User: A serine on a helix of the target, an arsenate reductase from Cryomorphaceae, lies in the middle of a site flanked by lysines. I have a nanobody modelled against it.

The target sequence is: MNKFYYLDTCDTCKRIMKELPLSGNVTLREIKSSPPTETEIDSLGKKAGSYEAIFSKRARKYRELGLNTQKLAEADFKKYLLSDYTFLKRPVLETSATAISGNSKIATDIMREALK

The starting nanobody is: EVQLVESGGGLVQAGGSLRLSCAASGSTLSILSTRWYRQAPGKQRELVASIFIGDDPYYVDSVKGRFTISRDNAENTLYLQMNSLKPEDTAVYYCWDVPLSPSAREYWGQGTQVTVSS

The two are predicted to dock like this:
Amino acid sequence: MNKFYYLDTCDTCKRIMKELPLSGNVTLREIKSSPPTETEIDSLGKKAGSYEAIFSKRARKYRELGLNTQKLAEADFKKYLLSDYTFLKRPVLETSATAISGNSKIATDIMREALK
Amino acid sequence: EVQLVESGGGLVQAGGSLRLSCAASGSTLSILSTRWYRQAPGKQRELVASIFIGDDPYYVDSVKGRFTISRDNAENTLYLQMNSLKPEDTAVYYCWDVPLSPSAREYWGQGTQVTVSS
């Protein structure tokens, strides 16, 4: 079962969504109106290798809350990911085996391959 | 032991108002974000409103303009003011938080029933 996590106000997410073969076997999940559950965050973190791997250090609140000056542990990254959708590095494609996050060409190419 | 306890639900006629409260004990409500969800009979639990540090609150379209989420940090309590209630608002309402305690996990209240009659 494949899930694609995105934010409706994210232009880059929407551009990538047009480029990817997101068919009816992919569940689309808008993360502001339907935030990821703890089980979903745990699954993403496990598949991506860490909670830090799916955490956006480009989020406005990362600097505003001073997180950029702190030494965060995995439990801290999970806490913020659960609390605020803006901390999820987006978009995210989750398959049964992996989770690919981000908007780079490399990430997008990997997502396209996983959807084949 | 972290507990979230909702109160303030009940039976109200369409057009009426209710104020829900969620009192937290065993930990402080997160200053980052806290939320209200609801679950109508036969439906999936859905987000109703979120309150964030540093941002405007979020509301699902069906309640925007009618519901107001707020918090009282001194009382460690989350509120949902529900005005202009409709039969479609009938549901069990749950509060949700990720407390500041050492374990990063979500907590749910037991729920409070809101029934809106026409």
């Amino acid at each position: 079962m494949n899930k694609f996590y995105y934010l409706d106000t994210c232009d880059t997410c929407k551009r990538i969504m047009k480029e990817l073969p997101l068919s009816g076997n992919v569940t689309l999940r808008e993360i502001k109106s339907s935030p990821p559950t703890e089980t979903e965050i745990d699954s993403l973190g496990k598949k991506a290798g860490s909670y830090e791997a799916i955490f956006s250090k480009r989020a406005r609140k990362y600097r505003e809350l001073g997180l950029n000056t702190q030494k965060l542990a995995e439990a801290d990254f999970k806490k913020y990911l659960l609390s605020d959708y803006t901390f999820l590095k987006r978009p995210v494609l989750e398959t049964s085996a992996t989770a690919i996050s981000g908007n780079s060409k490399i990430a997008t190419d990997i997502m396209r391959e996983a959807l084949k | 032991e972290v507990q979230l306890v909702e109160s303030g639900g009940g039976l109200v006629q369409a057009g009426g108002s209710l104020r829900l409260s969620c009192a937290a004990s065993g930990s402080t409500l997160s200053i980052l974000s806290t939320r209200w969800y609801r679950q109508a009979p036969g439906k999936q639990r859905e987000l109703v409103a979120s309150i964030f540090i540093g941002d405007d609150p979020y509301y699902v379209d069906s309640v925007k303009g009618r519901f107001t989420i707020s918090r009282d940090n001194a009382e460690n309590t989350l509120y949902l003011q529900m005005n202009s209630l409709k039969p479609e608002d009938t549901a069990v309402y749950y509060c949700w938080d990720v407390p500041l305690s050492p374990s990063a996990r979500e907590y749910w209240g037991q729920g409070t029933q809101v029934t809106v009659s026409s």

How do they meet?

Expert: That serine is the target's Ser83, counting sequentially along each chain rather than by an antibody scheme. The nanobody's CDR1 meets it and neighbouring Leu82, CDR2 reaches toward Arg60 and Lys61, and CDR3 runs past Lys78 and Lys79 to Glu38. Every structure and outcome here is computed, and none is measured. Each variant is compared with the parent sequence, meaning the best design up to that point.

User: Say whether W96L hurts or helps binding to the target.

Expert: It is predicted to hurt badly. The binder's Trp96, in CDR3, rests against the target's Leu82, and with leucine there the complex has no reliable pose. The broad indole ring probably covers this hydrophobic side chain in a way the smaller leucine cannot.

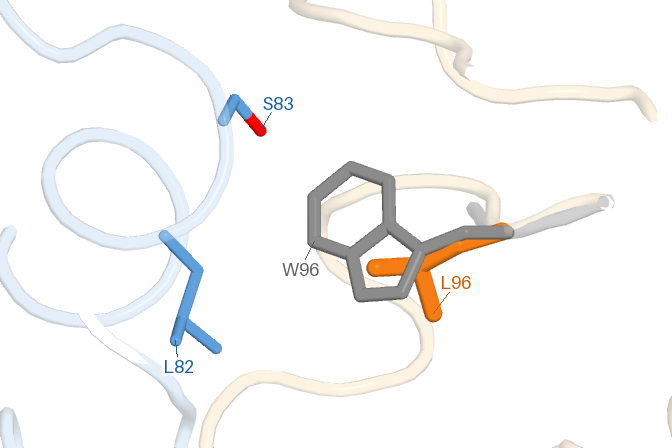
W96L is overlaid on the parent pose near the target's Leu82 and Ser83, with the old side chain gray, the new one orange and target residues blue. Each close-up shows one of several predicted models, with close polar atoms joined by dashes; some don't hold up in repeat predictions, and the text doesn't count them.

User: Is R35S/R105K predicted to strengthen binding?

Expert: No, it is expected to weaken it greatly, and no dependable binding mode emerges. The binder's Arg35, in CDR1, lies against the target's Pro35 and hydrogen-bonds to the backbone of Leu82 and Ser83, which serine is presumably too short to reach. Arg105, in CDR3, only grazes the target's Glu38 and Leu82. Either change could be responsible.

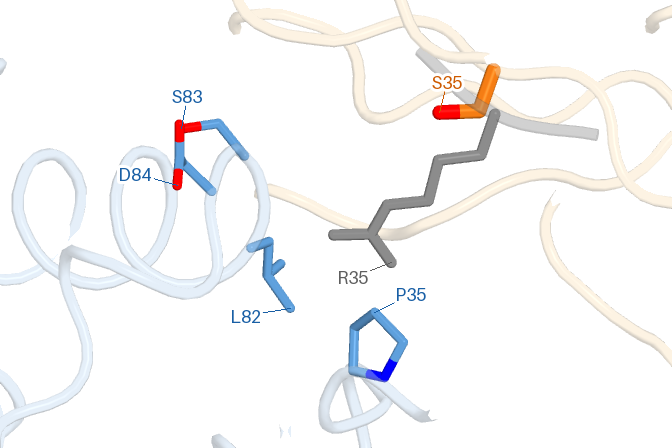
R35S is shown with the target's Pro35, Leu82, Ser83 and Asp84.

User: How does A104G fare against the parent sequence?

Expert: It fares worse in the prediction. Ala104, in CDR3, nestles against the target's Ala75, Lys78 and Lys79, and its backbone hydrogen-bonds to Lys78. Glycine merely brushes these residues and loses the bond, while the binder's Ser33 loses its packing on the target's Ser83. The methyl group seems to help seat the loop.

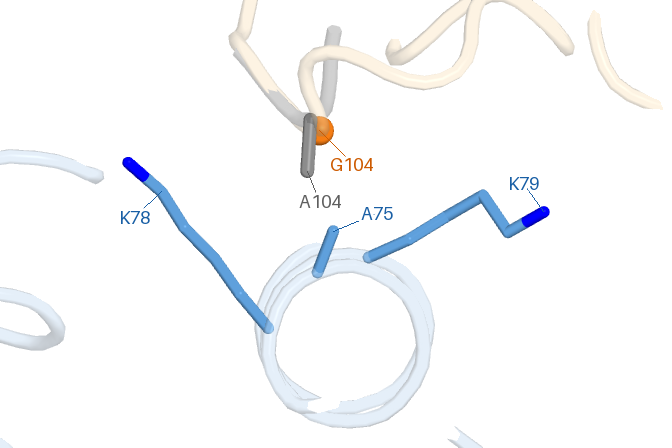
A104G is shown with the target's Ala75, Lys78 and Lys79.

User: Does S33Y/V98L help or hurt?

Expert: It hurts predicted binding severely, leaving the nanobody's position uncertain. The binder's Ser33, in CDR1, touches the target's Ser83 and hydrogen-bonds to its backbone, while Val98, in CDR3, sits against Lys79 and Leu82. Both replacements add bulk close to the same helix, so crowding is plausible, though their effects cannot be separated.

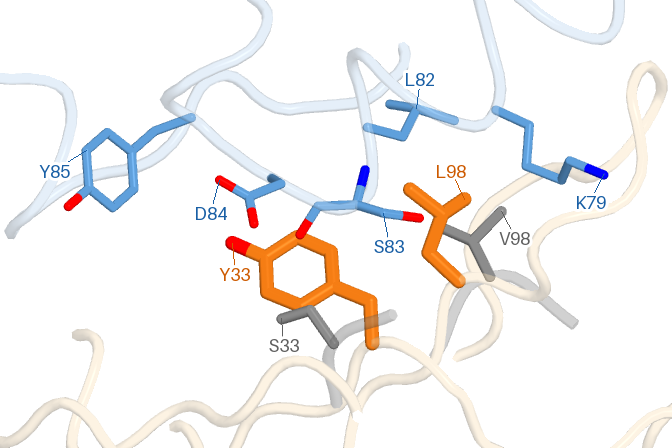
S33Y/V98L is overlaid on the parent pose near the target's Lys79, Leu82, Ser83 and Asp84.

User: Is tighter binding expected from F52H/Y58R?

Expert: No, much weaker binding is predicted, with no convincing pose. In CDR2, Phe52 contacts the target's Asp84 and Tyr85, and Tyr58 leans on its Lys32 and Ser33. Histidine makes the first position more polar, and arginine brings a positive charge toward a lysine. Either might be costly.

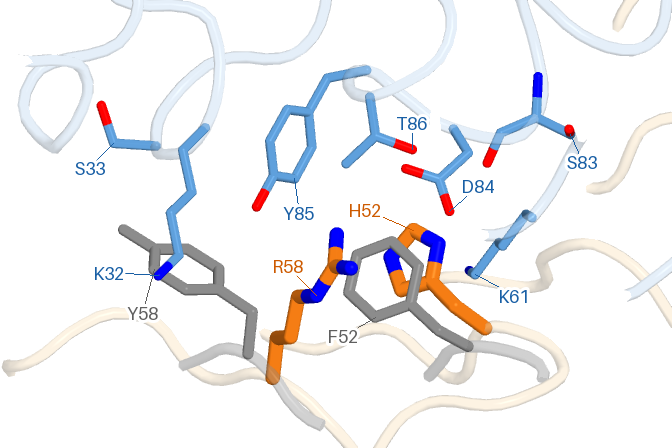
F52H/Y58R is shown with the target's Lys32, Ser33, Asp84 and Tyr85.

User: How does R105Y compare?

Expert: It is predicted to fare far worse, with no settled arrangement for the complex. The binder's Arg105 makes only glancing contact with the target's Glu38 and Leu82, so direct contacts hardly explain a loss this large. Arginine may offset the nearby negative charge or support the shape of CDR3.

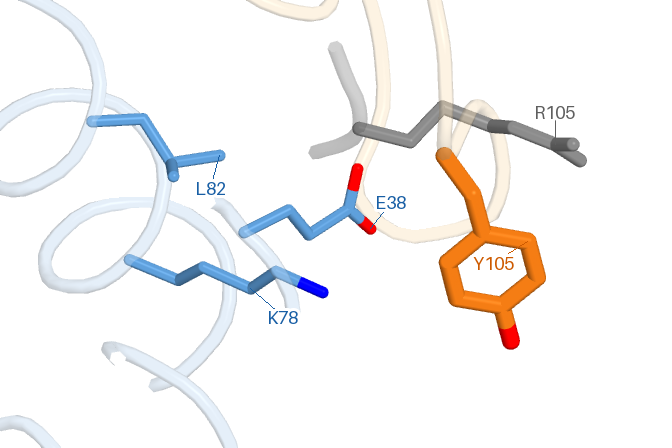
R105Y is overlaid on the parent pose near the target's Glu38, Lys78 and Leu82.

User: Say whether I53D/D55Y helps or hurts.

Expert: It hurts a great deal in the model, which yields no trustworthy pose. In CDR2, Ile53 touches the target's Leu65 and makes a backbone hydrogen bond to Lys61, while Asp55 forms salt bridges with Arg60 and Lys61. The pair puts a charge beside a leucine and removes one from a basic patch, and either could matter.

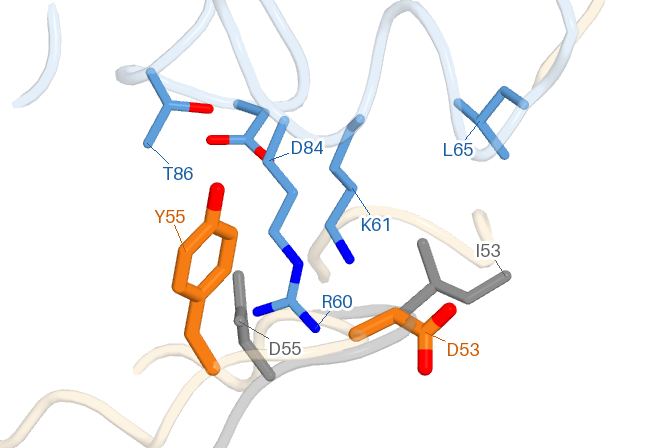
I53D/D55Y is shown with the target's Arg60, Lys61, Leu65 and Asp84.

User: Is S33A likely to improve predicted binding?

Expert: No, it is probably neutral, so the parent sequence stays. The binder's Ala33 keeps the packing on the target's Ser83 but gives up the hydrogen bond. CDR2 also shifts: Phe52 trades the target's Tyr85 for Lys61, Leu65 and Ser83, while Ile53 lets go of Lys61 and Leu65. Small size may matter more at position 33 than the hydroxyl does.

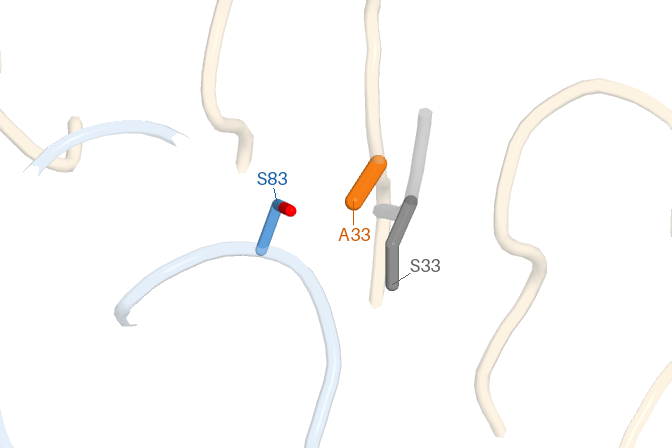
S33A is shown with the target's Ser83.

User: How does the A104R variant fare?

Expert: Far worse, by prediction, and it cannot be placed reliably. The binder's Ala104 fits closely against the target's Ala75, Lys78 and Lys79, where arginine would bring both bulk and like charge. Together with the glycine result, this suggests a spot that wants a side chain, but a small one.

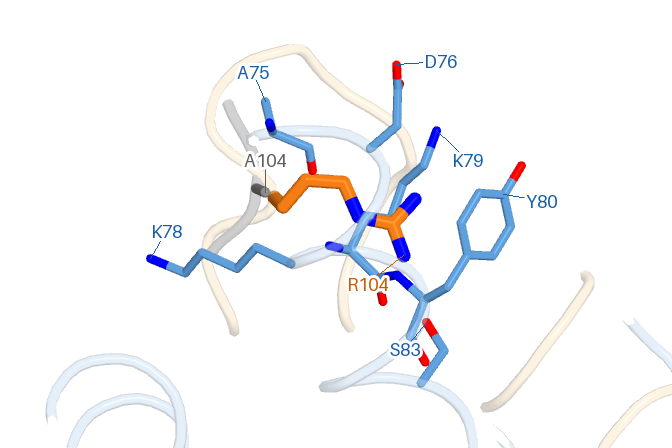
A104R is overlaid on the parent pose near the target's Ala75, Lys78 and Lys79.

User: Would L32M/R35N hurt or help?

Expert: It is expected to hurt heavily, with no clear pose remaining. The binder's Leu32, in CDR1, lies against the target's Tyr80 and Ser83. Methionine keeps that position hydrophobic, whereas asparagine probably cannot reach the target backbone as Arg35 does. That makes the arginine's loss the likelier cause, though it is not isolated.

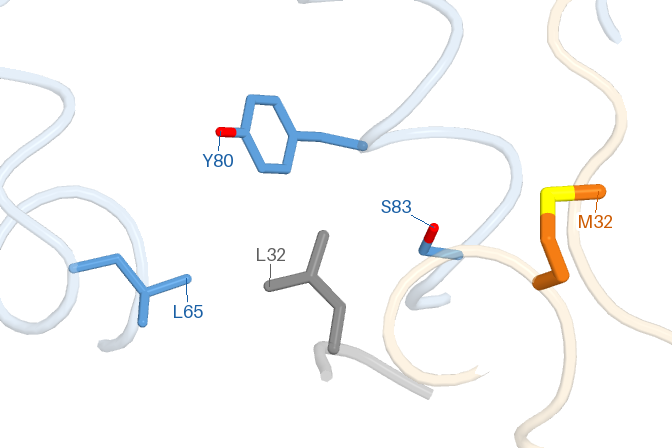
L32M is overlaid on the parent pose near the target's Leu65, Tyr80 and Ser83.

User: Is I53V/Y58D expected to strengthen binding?

Expert: Yes, it is predicted to, and this variant becomes the parent sequence. Where the binder's Tyr58 leans on the target's Lys32 and Ser33, Asp58 forms a salt bridge with Lys32. Val53 only skims Leu65 and lacks the hydrogen bond to Lys61, but the binder's Phe52 moves from Tyr85 onto both residues. The binder's Leu32 also gains the target's Lys79, and its Asp55 moves clear of the like-charged Asp84. Charge pairing is an attractive explanation, but the credit belongs to both changes together.

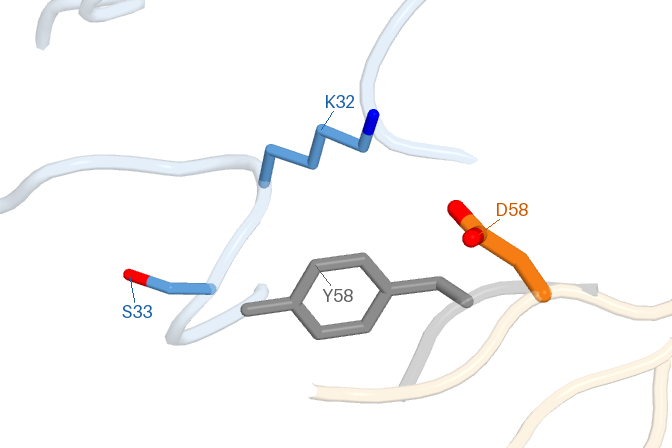
Y58D is shown with the target's Lys32 and Ser33.

User: How does F52L compare with that parent sequence?

Expert: Its predicted binding is worse. The binder's Phe52 now spans the target's Lys61, Leu65, Ser83, Asp84 and Phe87. Leucine keeps Lys61, Ser83 and Asp84 but loses the hydrophobic Leu65 and Phe87, which suggests that the ring is needed to fill this patch.

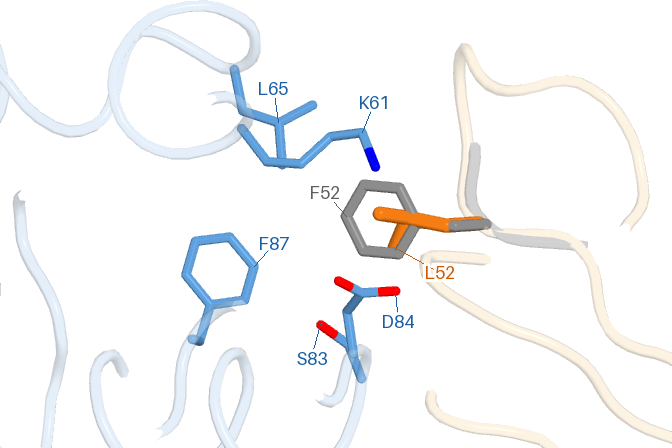
F52L is shown with the target's Lys61, Leu65, Ser83, Asp84 and Phe87.

User: Say whether W96S/R105F hurts or helps.

Expert: It is computed to hurt sharply, and no credible pose results. Serine takes away the ring that the binder's Trp96 lays on the target's Leu82, and phenylalanine removes the charge of Arg105 near Glu38. Both positions have already proved sensitive on their own, so both may contribute.

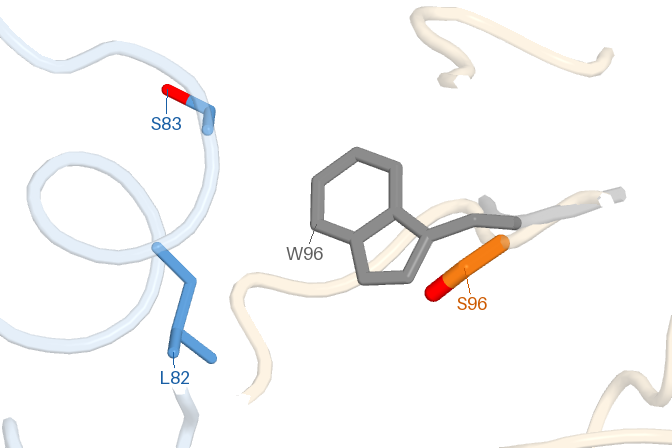
W96S is overlaid on the parent pose near the target's Leu82 and Ser83.

User: Is R105L predicted to tighten binding?

Expert: No, it is expected to weaken it a great deal, leaving the docking uncertain. The light contact of the binder's Arg105 with the target's Glu38 and Leu82 again explains little. Leucine and tyrosine are each poorly tolerated alone, so something particular to arginine, perhaps its charge or reach, appears to matter.

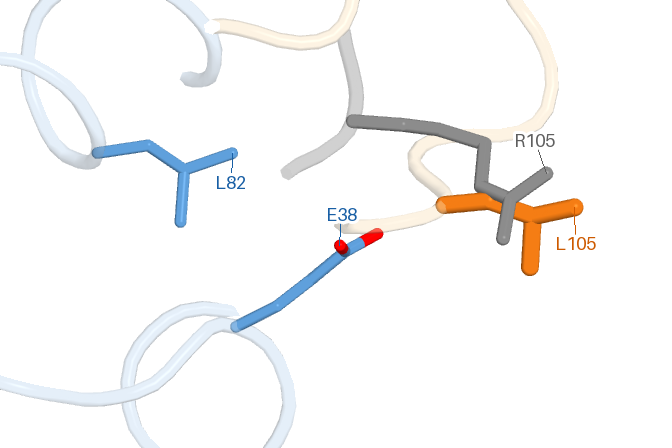
R105L is overlaid on the parent pose near the target's Glu38 and Leu82.

User: Briefly, how does S33N/V98S fare?

Expert: Much worse in the prediction, with no well-defined complex. Asparagine is larger than the binder's Ser33, which sits tight against the target's Ser83. Serine in place of Val98 puts a hydroxyl where a hydrophobic group meets the target's Leu82. Crowding, lost packing or both could account for it.

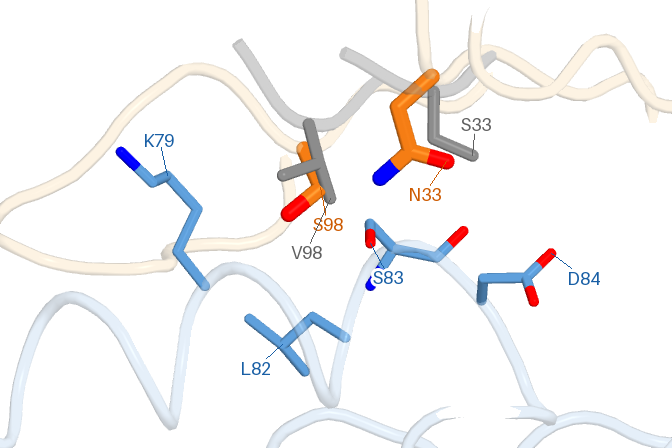
S33N/V98S is overlaid on the parent pose near the target's Lys79, Leu82, Ser83 and Asp84.

User: Does L100F hurt or help?

Expert: Neither, as modelled, and the parent sequence stays. Leu100, in CDR3, hydrogen-bonds to the target's Lys79 through its own backbone, and phenylalanine does the same. The ring adds no packing, which may be why it brings no gain. Elsewhere, the binder's Asp55 loses its salt bridge to Arg60 with no evident net cost.

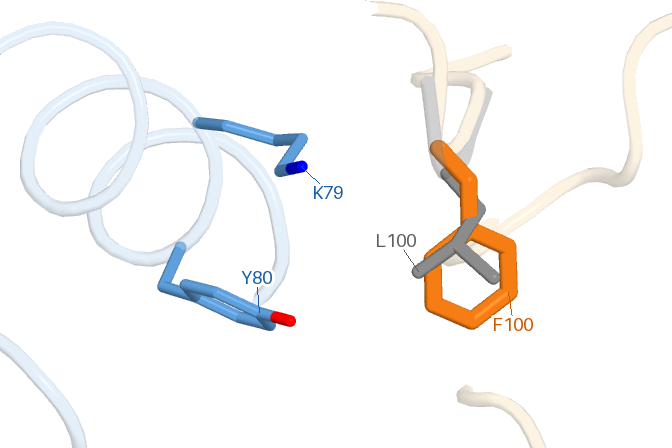
L100F is shown with the target's Lys79 and Tyr80.

User: Is stronger binding predicted for S33Y/S101E?

Expert: No, far weaker binding is predicted, and the pose becomes unreliable. The binder's Ser101, in CDR3, scarcely meets the target's Lys79, a residue that glutamate could in principle pair with. Tyrosine at binder position 33 may again crowd the target's Ser83, although it never appears without a second change.

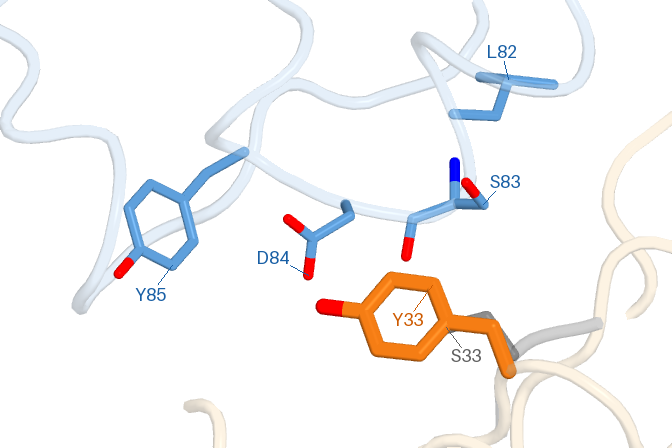
S33Y is overlaid on the parent pose near the target's Leu82, Ser83, Asp84 and Tyr85.

User: How does P99G fare against the parent sequence?

Expert: It is predicted to fare better and is carried forward. At this CDR3 position, proline and glycine alike only brush the target's Lys79. Next door, the binder's Val98 gains packing on Ser83, while Leu100 loses its backbone hydrogen bond to Lys79. Glycine's flexibility may let the loop settle more comfortably against the helix.

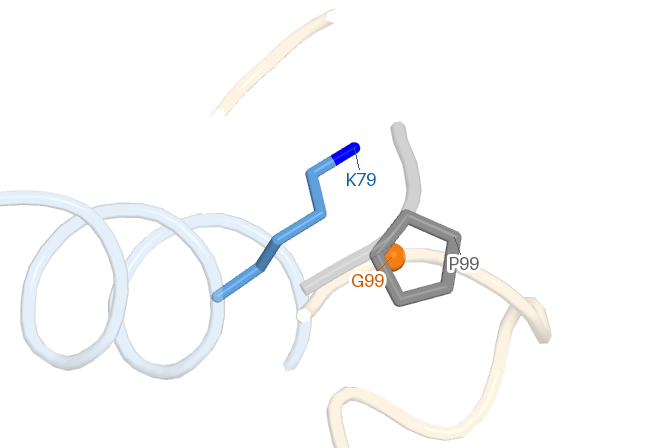
P99G is shown with the target's Lys79.

User: Say whether T34S/P102D hurts or helps.

Expert: It helps predicted binding, and both changes join the parent sequence. Position 34, in CDR1, has no lasting target contact as either threonine or serine. Pro102, in CDR3, just touches the target's Ala75, whereas Asp102 makes no consistent contact, and the binder's Ala104 loses its packing on Lys79. The contacts do not explain the gain. Loop shape or longer-range attraction to the target's lysines might, but neither change is isolated.

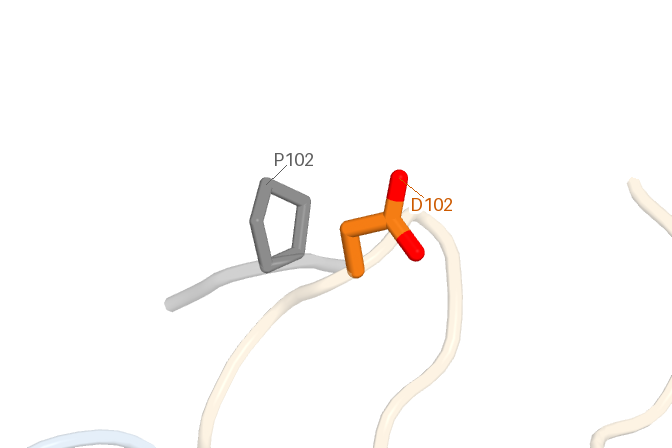
P102D is shown with no target residue close enough to be drawn.

User: Which design comes out best overall?

Expert: The one carrying T34S/I53V/Y58D/P99G/P102D. It is predicted to bind far better than the starting nanobody, and its interface is modelled with confidence.

Its sequence is: EVQLVESGGGLVQAGGSLRLSCAASGSTLSILSSRWYRQAPGKQRELVASIFVGDDPDYVDSVKGRFTISRDNAENTLYLQMNSLKPEDTAVYYCWDVGLSDSAREYWGQGTQVTVSS

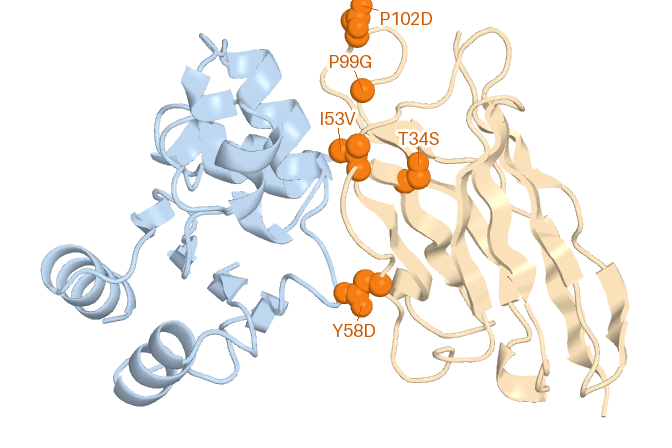
The final complex has the target in pale blue, the binder in pale orange and the side chains that differ from the start as orange spheres.

User: What does this target want from a binder?

Expert: The predictions favor close cover of the target's Leu82 and Ser83. The binder supplies it with a large aromatic at Trp96, compact hydrophobic side chains at Leu32 and Val98, a small serine or alanine at position 33, and the long Arg35 reaching the target backbone. The evidence for Leu32, Arg35 and Val98 comes only from contacts and paired changes.

Around that core, they favor the ring of Phe52 against the target's Leu65 and Phe87, the small Ala104 against Ala75 and Lys78, and Arg105 beside Glu38, where the binder's Glu106 also hydrogen-bonds. Acidic side chains appear to suit the basic rim, with Asp55 facing the target's Arg60 and Lys61 and Asp58 facing Lys32. Glycine is preferred to proline at binder position 99.

The predictions argue against shrinking the binder's Trp96 or Phe52, replacing Arg105, or putting glycine or arginine at position 104. Less certainly, they also discourage bulk at position 33, a shorter side chain at position 35, and positive charge facing the target's lysines.